# Nanobody substitutions against an XRE family transcriptional regulator

The target is an XRE family transcriptional regulator from Gammaproteobacteria.

Target sequence: MPKDDRDVQLRRLRDVLERARRERRTMTYLQAADAIDVCPPQRIHQLARLVEILLKEDIDAGRKPLAALVVSRARAGLPAPGFFERARRLGIFDGDNPRRFHERLLESLFDASGARE

Starting nanobody, numbered sequentially along the chain: QVQLQESGGGLVQAGGSLRLSCAASGRTDSINRMAWFRQTPGKEREFVAAIRLSDGRTLYADSVKGRLTISRGNAKNTVSLQMNVLKPDDTAVYYCAAILGRNGVYYFYWGQGTQVTVSS

This is the structural model for those sequences.
């Protein structure tokens, strides 16, 4: 995917996921792909790659990772395997208990109190 | 604040070995993991290995598995990286990192880096 097109898609994805965060909901890969108008072919694969880039962007910036909001019904509400592999390479996930890791990220993203520690 | 001190870098011939060390000081009570990353000029910093301080569970990048070993030191919040069968591709600045996770947010503290140069 050309870099300029990717930057536009990343901005769109961030905007969509910020709205989802405020509404305290997750989105499937297909829902997110539809929301930012990902074109065929391999729409889910393209979206999954954007999710991994967004994860890196937020971690590098010390932000809560919006990428955790994109999940798969086929995986019982977990992100695709590529999310966890990227998290390993970023040093934030050691491979143990992916559901607990993901749940902590969601809890942080949905924290309405505004308190940070 | 967490301060990290790396040591052990240097020049070594291909096939040789080095042992890197890192000690964390300051507000270390909440460090979850310590890790090694490496970086060559013009490339992104690359994960090498990590260890969870509570129980020693390790994780390695595929490119270094079997050659590099991360371990906890006897001193609190100290880790080392034993580097065996070194290749020219392992030439990089190696950074120690301390990783603190709180409320689903991750904070990274980085050392200054130590140069490892593997000559062919």
């Amino acid at each position: 995917m050309p870099k300029d097109d990717r930057d536009v898609q990343l901005r769109r994805l961030r905007d969509v996921l910020e709205r989802a965060r405020r509404e305290r909901r997750t989105m499937t890969y297909l829902q997110a792909a539809d929301a930012i108008d990902v074109c065929p072919p391999q729409r889910i694969h393209q979206l999954a790659r954007l999710v991994e880039i967004l994860l890196k962007e937020d971690i590098d910036a010390g932000r809560k990772p919006l990428a955790a909001l994109v999940v798969s019904r086929a995986r019982a509400g977990l992100p695709a395997p590529g999310f966890f592999e990227r998290a390993r390479r970023l040093g934030i996930f050691d491979g143990d208990n992916p559901r607990r890791f993901h749940e902590r990220l969601l809890e942080s993203l949905f924290d309405a109190s505004g308190a940070r520690e | 604040q967490v301060q990290l001190q790396e040591s052990g870098g240097g020049l070594v011939q291909a096939g040789g070995s080095l042992r890197l060390s890192c000690a964390a000081s300051g507000r270390t009570d909440s460090i979850n993991r310590m890790a090694w990353f490496r970086q060559t000029p013009g490339k992104e910093r690359e994960f090498v290995a990590a260890i969870r301080l509570s129980d020693g569970r390790t994780l390695y990048a595929d490119s270094v598995k079997g050659r590099l070993t991360i371990s906890r030191g006897n001193a609190k919040n100290t880790v080392s990286l034993q580097m065996n069968v070194l290749k020219p591709d392992d030439t990089a600045v190696y950074y120690c990192a301390a990783i603190l996770g709180r409320n689903g947010v991750y904070y990274f503290y980085w050392g200054q880096g130590t140069q490892v140069t593997v000559s062919s």

All structures and binding outcomes here are computed predictions, and none has been measured.

Variant 1. Model output for Y107F with F108I: impaired binding to the target. In the binder's CDR3, F108 packs against target I59 and I92, whereas the smaller isoleucine keeps only I59. F107 gains contact with target G62 and E117, but binder N103 loses its backbone hydrogen bond to target S108. Poorer coverage of the hydrophobic I59/I92 pair is a plausible cause. The starting design remains the incumbent, the best design so far.

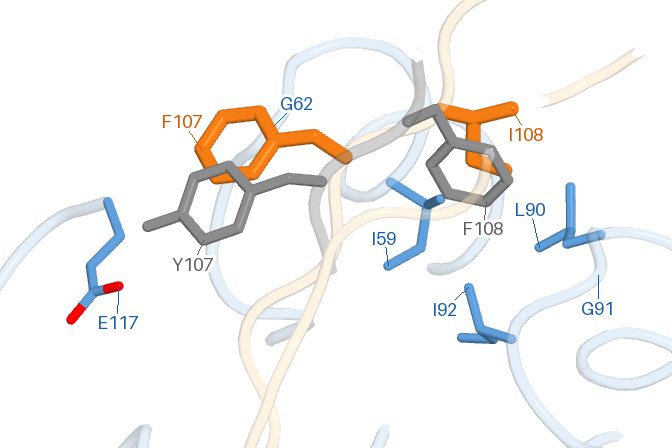
F108I and Y107F near target I59, G62, I92 and E117, with old side chains gray, new ones orange and target residues blue. Throughout, dashed lines are the polar contacts of just the one model drawn; the text goes by what most predictions agree on, which may be fewer bonds.

Variant 2. In a word, the prediction for R33Q, R57N and I99H is worse, and by a wide margin. The model cannot place this binder with confidence, so its new contacts are unknown. In the incumbent, R33 (CDR1) grazes target G91, I92 and D94, R57 (CDR2) hydrogen-bonds to the backbone of target D94, and I99 (CDR3) rests on target G91. All three face one target loop, and their effects cannot be separated.

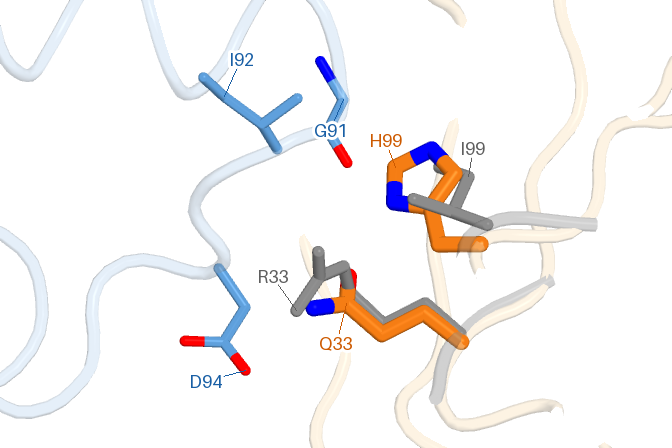
R33Q and I99H laid onto the incumbent's pose, beside target G91, I92 and D94.

Variant 3. The model suggests that N103D, Y106F and F108Y leave affinity about where it was. In CDR3, D103 keeps the hydrogen bond to target S108, as expected of a bond made through the backbone. F106 extends the old tyrosine's contact with target I92 to I59 and L105. Y108 gives up target I92 but packs on L90 and hydrogen-bonds to its backbone. Gains and losses may cancel, and nothing is carried forward.

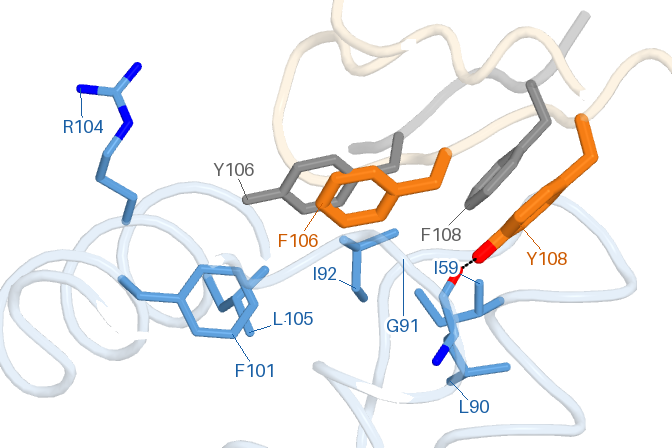
Y106F and F108Y among target I59, L90, I92 and L105.

Variant 4. With I99N and Y107E included, the binder is predicted to underperform the incumbent badly. No reliable pose emerges. Asparagine puts a polar group where I99 lies against target G91, and glutamate adds a charge at a CDR3 position with no steady contact. Either could unsettle the loop.

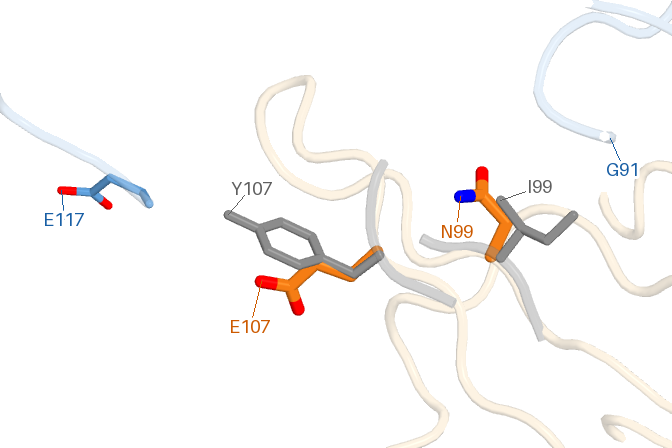
Y107E and I99N overlaid on the incumbent's pose, with target G91 and E117.

Variant 5. N32D with L59Y likely favors complex formation, according to the model. Binder L59, in CDR2, packs on target R88 and D94. The tyrosine instead lies along target G91, F93 and D94 and hydrogen-bonds to the G91 backbone, a good match between an exposed loop and a ring with a polar tip. Binder framework residue D62 also gains a salt bridge to target R88, while binder R52 loses one to target D96. Position 32 in CDR1 makes no steady contact either way, so Y59 is the likelier contributor, though it is not tested alone. This variant becomes the incumbent.

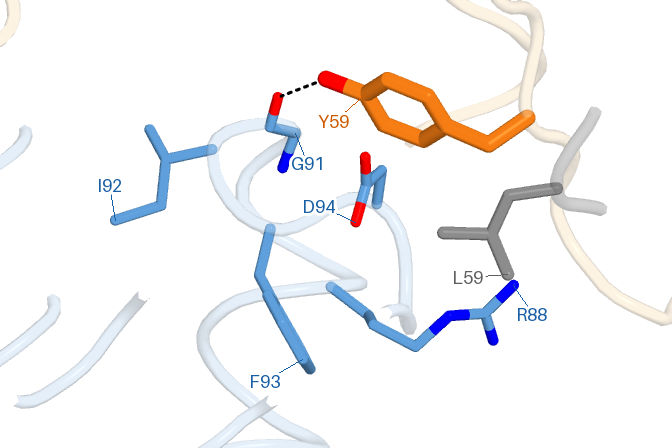
L59Y beside target R88, G91, F93 and D94.

Variant 6. R57I, G101R and F108W, modelled against the target: a large loss in affinity. The binder's placement becomes uncertain. Isoleucine cannot keep R57's salt bridge to target D94, tryptophan may be too bulky for F108's place on target I59 and I92, and arginine at 101 could restrict CDR3 where glycine allows flexibility.

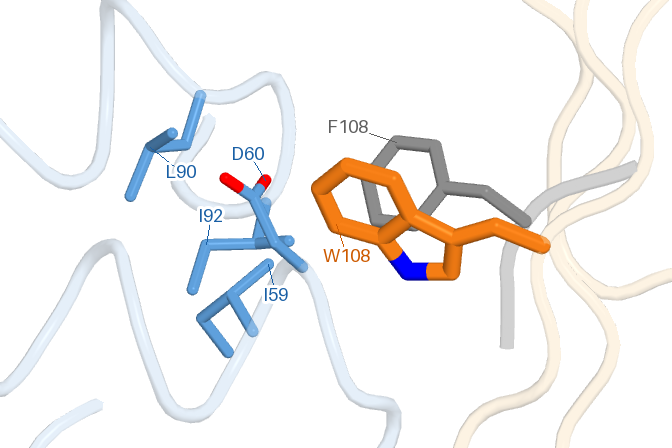
F108W laid onto the incumbent's pose, near target I59, D60, L90 and I92.

Variant 7. Model output for G101N with Y106I: severely impaired binding. There is no dependable pose to inspect. Binder Y106 packs on target I92, and a short, branched isoleucine may not reach as the ring does. Binder G101 has no steady contact, so any harm there would probably come through the shape of CDR3.

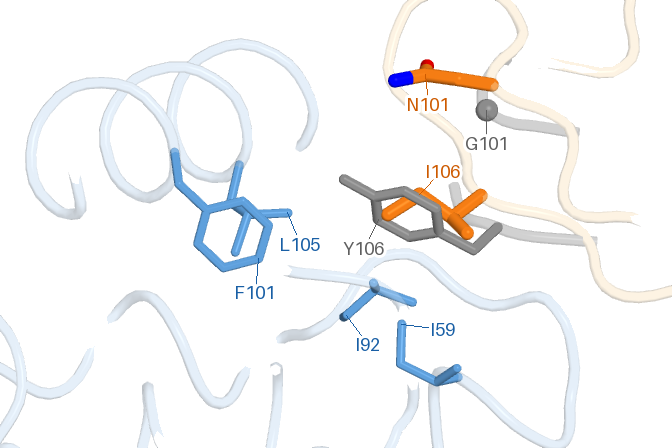
Y106I and G101N, with target I59, I92, F101 and L105.

Variant 8. Summed up briefly, the prediction for Y59P with Y106A is much worse. The model settles on no clear complex. Both substitutions remove a contacting ring: binder Y59 from the target's G91–D94 loop and binder Y106 from target I92. Proline may also distort the strand that carries position 59.

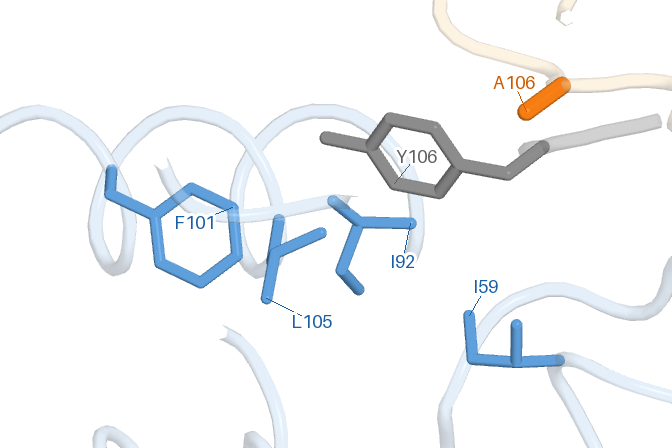
Y106A overlaid on the incumbent's pose, facing target I59, I92, F101 and L105.

Variant 9. The model suggests that V105N with F108Y leaves affinity far lower than before. Binder V105 packs along target G62, R63 and K64, but asparagine keeps only K64. Y108 again trades target I92 for a hydrogen bond to the L90 backbone. The binder shifts, and its framework F37 loses contact with target L90. Since F108Y is tolerated in variant 3, V105N is the stronger suspect, although the surrounding sequence differs.

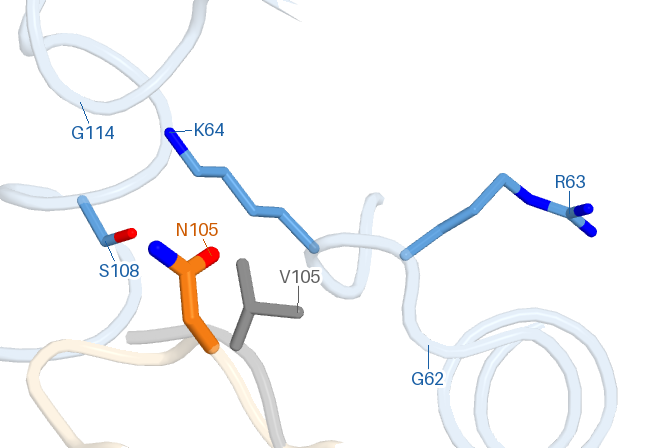
V105N next to target G62, R63 and K64.

Variant 10. As long as it carries R57Q and N103W, the binder is expected to fall far behind the incumbent. Its position on the target is unresolved. Glutamine removes the charge that pairs R57 with target D94, and tryptophan adds bulk where N103's backbone bonds to target S108. The contacts do not show which matters.

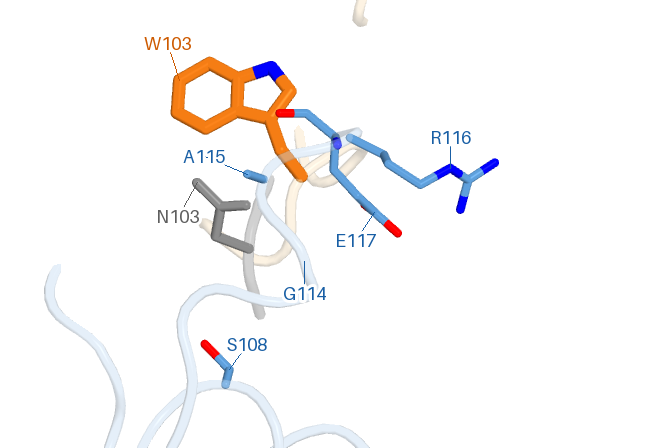
N103W laid onto the incumbent's pose, near target S108 and G114 to E117.

Variant 11. I99S with F108L likely disfavors complex formation, and strongly so in the model. No trustworthy pose results. Binder I99 now only brushes target G91, though it may support CDR3 from within. Leucine at 108 stays hydrophobic but lacks the ring that spans target I59 and I92, echoing variant 1.

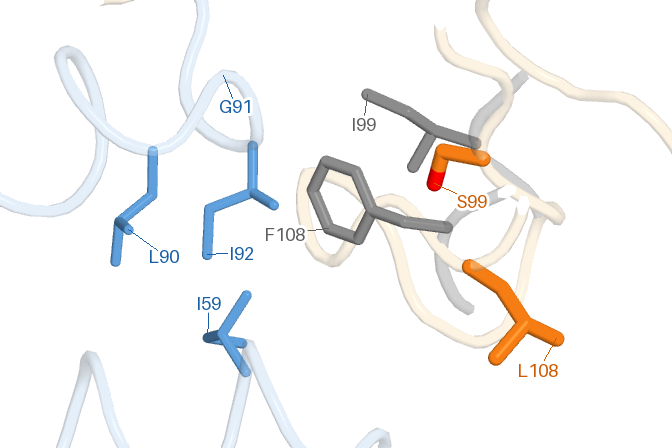
F108L and I99S overlaid on the incumbent's pose, with target I59, L90, G91 and I92.

Variant 12. R52I, R57N and Y106F, modelled against the target: a gain in affinity. Both CDR2 arginines give up their salt bridges to target D94, leaving I52 just grazing it and N57 without a steady contact. F106 packs on target I59 as well as I92, and binder framework residue E44 gains a salt bridge to target R86. The D94 salt bridges are thus dispensable here, perhaps because exposed charge pairs add little in water. Phenylalanine plausibly suits the hydrophobic patch, but no substitution is isolated. All three pass into the new incumbent.

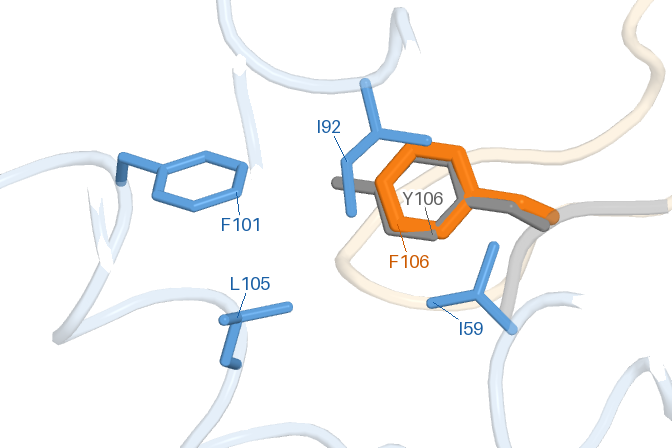
Y106F against target I59, I92, F101 and L105.

Variant 13. Model output for R33F, Y59H and Y107Q: greatly impaired binding. The model finds no convincing arrangement. Histidine is shorter than binder Y59 and may miss the target G91 backbone. Binder Y107, which now packs on target G62, loses its ring, while phenylalanine replaces R33 at the edge of target G91 and I92.

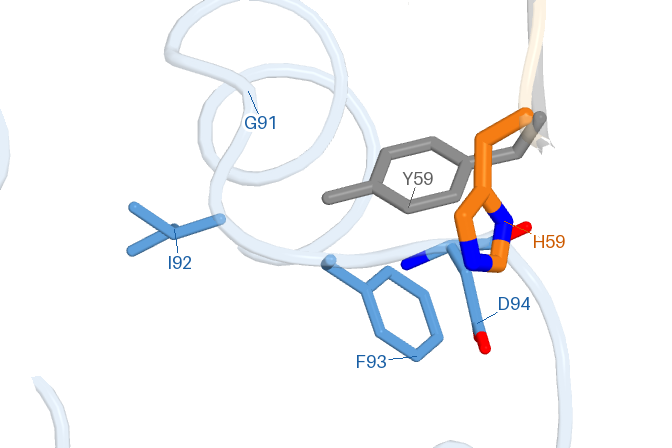
Y59H laid onto the incumbent's pose, along target G91 to D94.

Variant 14. The one-word prediction for I52N with F106Y is worse. N52 gains a hydrogen bond to target D94, and Y106 still packs on target I59 and I92. Elsewhere, binder E44 loses its salt bridge to target R86 and binder Y107 leaves target G62. The local contacts do not explain the decline. A subtle change in seating might, and the extra hydrogen bond does not compensate.

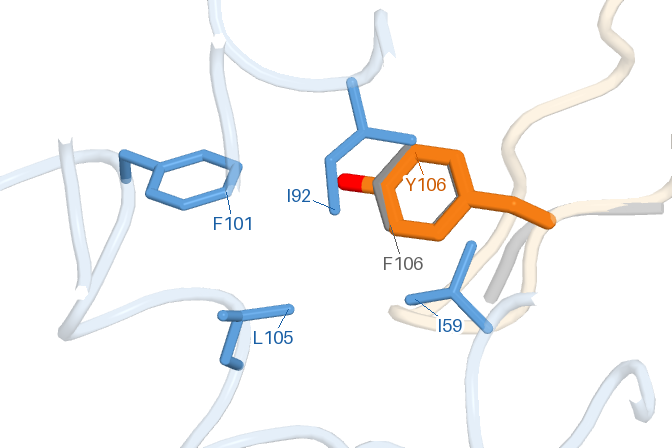
F106Y among target I59, I92, F101 and L105.

Variant 15. The model suggests that Y59E with F106L leaves affinity much lower than before. The pose is too uncertain to read. Glutamate removes the ring at binder position 59 and brings a negative charge toward target D94, where repulsion is plausible. Leucine offers target I59 and I92 less surface than F106 does.

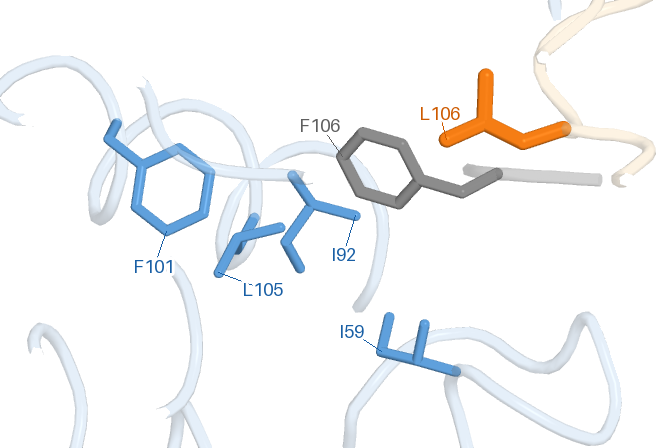
F106L overlaid on the incumbent's pose, near target I59, I92, F101 and L105.

Variant 16. With R33F, I52F and F106T included, the binder is predicted to trail the incumbent by a long way. No pose is well supported. Binder positions 33 and 52 only skim the target's G91–D94 loop, and two new rings could crowd it. Threonine is probably too small and polar to replace F106 on target I59 and I92.

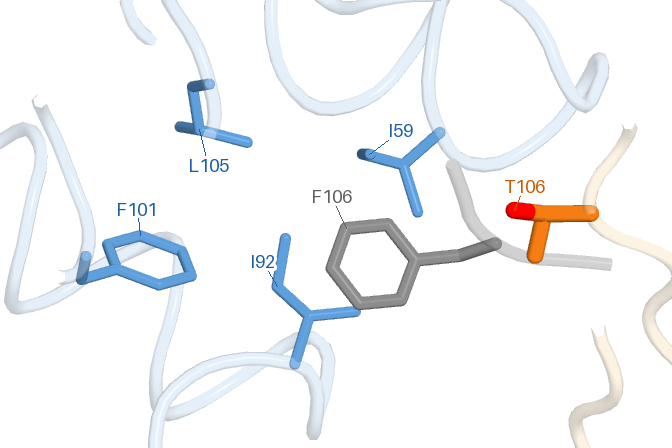
F106T laid onto the incumbent's pose, facing target I59, I92, F101 and L105.

Variant 17. Y59Q with G104D likely disfavors complex formation, with a large predicted effect. The model cannot seat the binder reliably. Glutamine can donate a hydrogen bond but lacks Y59's broad face for the target loop. Binder G104 lies just off target P65, R104, L105 and S108, where there may be little room for a side chain.

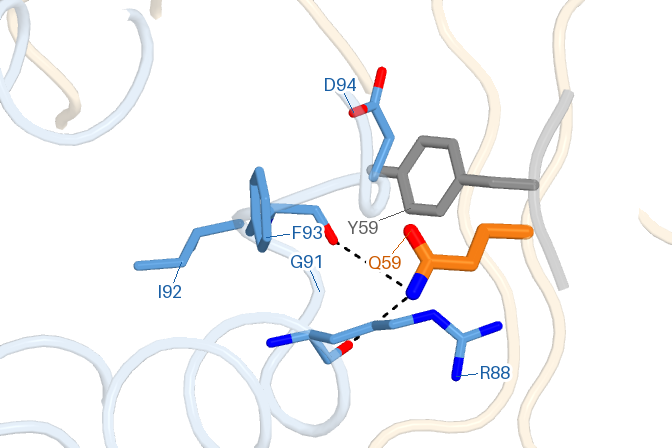
Y59Q beside target R88 and G91 to D94.

Variant 18. I52T, Y59F and F106L, modelled against the target: a steep loss in affinity. Again the placement is uncertain. Phenylalanine keeps the ring at binder position 59 but lacks the hydroxyl to bond with target G91. That hints at a role for the hydroxyl, but F106L also appears in variant 15 and could account for the loss, and I52T alters a light contact with target D94.

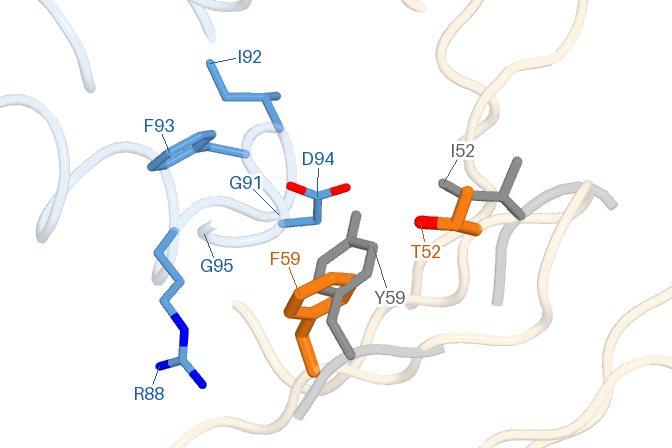
Y59F and I52T near target R88 and G91 to G95.

Variant 19. Model output for Y59L with F106Y: heavily impaired binding. No credible pose is found, although both residues are those of the starting design. Leucine cannot make Y59's hydrogen bond to target G91, and tyrosine returns a hydroxyl to the target's I59/I92 patch. One reading is that, without R52 and R57, CDR2 depends on Y59 to hold the target loop.

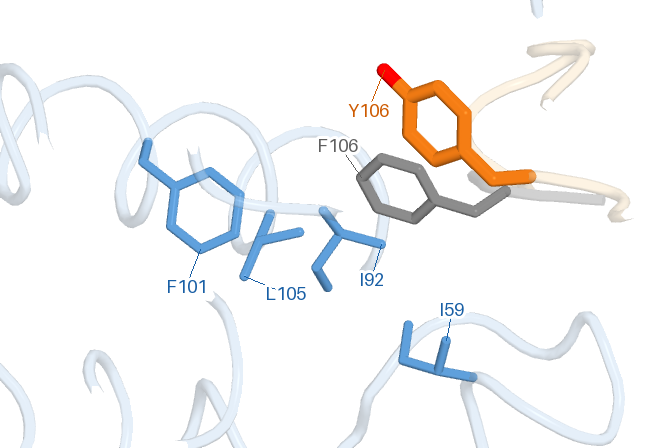
F106Y overlaid on the incumbent's pose, with target I59, I92, F101 and L105.

The best design overall is variant 12, which carries N32D, R52I, R57N, L59Y and Y106F. It has a confidently modelled interface and is predicted to bind far better than the starting design.

Final sequence: QVQLQESGGGLVQAGGSLRLSCAASGRTDSIDRMAWFRQTPGKEREFVAAIILSDGNTYYADSVKGRLTISRGNAKNTVSLQMNVLKPDDTAVYYCAAILGRNGVFYFYWGQGTQVTVSS

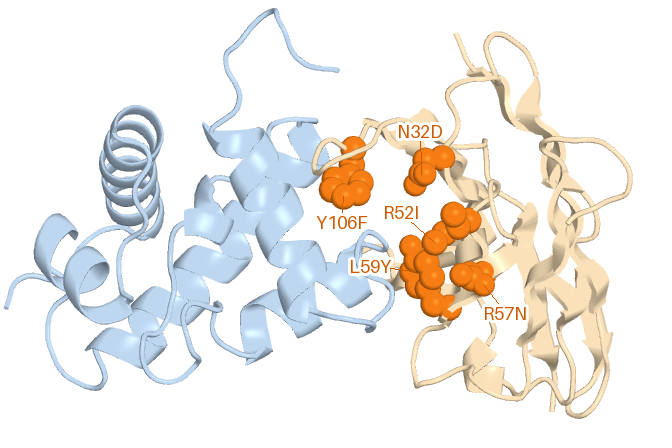
The whole final complex, with the target pale blue, the binder pale orange and side chains that differ from the start as orange spheres.

The predictions favor two aromatic anchors against this target. One is tyrosine at binder position 59, lying along the target's G91–D94 loop and hydrogen-bonding to the G91 backbone. The other is a pair of phenylalanines at binder positions 106 and 108, covering target I59 and I92. Around them, the favored CDR3 keeps V105 on target K64, Y107 on target G62 and the N103 backbone bonded to target S108.

The binder's framework also carries the modelled interface. Its hydrophobic F37 packs on target L90, and F47 on target R89 and G91. Its acidic E44 and D62 pair with target R86 and R88, and its Y60 makes a backbone hydrogen bond to target R88. These positions are never varied, so their value is inferred from contacts alone. Salt bridges from CDR2 to target D94 and D96 appear unnecessary once Y59 and F106 are in place.

The predictions argue against replacing binder Y59, against non-aromatic residues at 106 or 108, and against tryptophan at 108. Variants that change binder R33, I99, G101, G104 or V105 also fare poorly. Every variant combines substitutions, so these cautions are firmest where the pattern repeats, at binder positions 59, 106 and 108.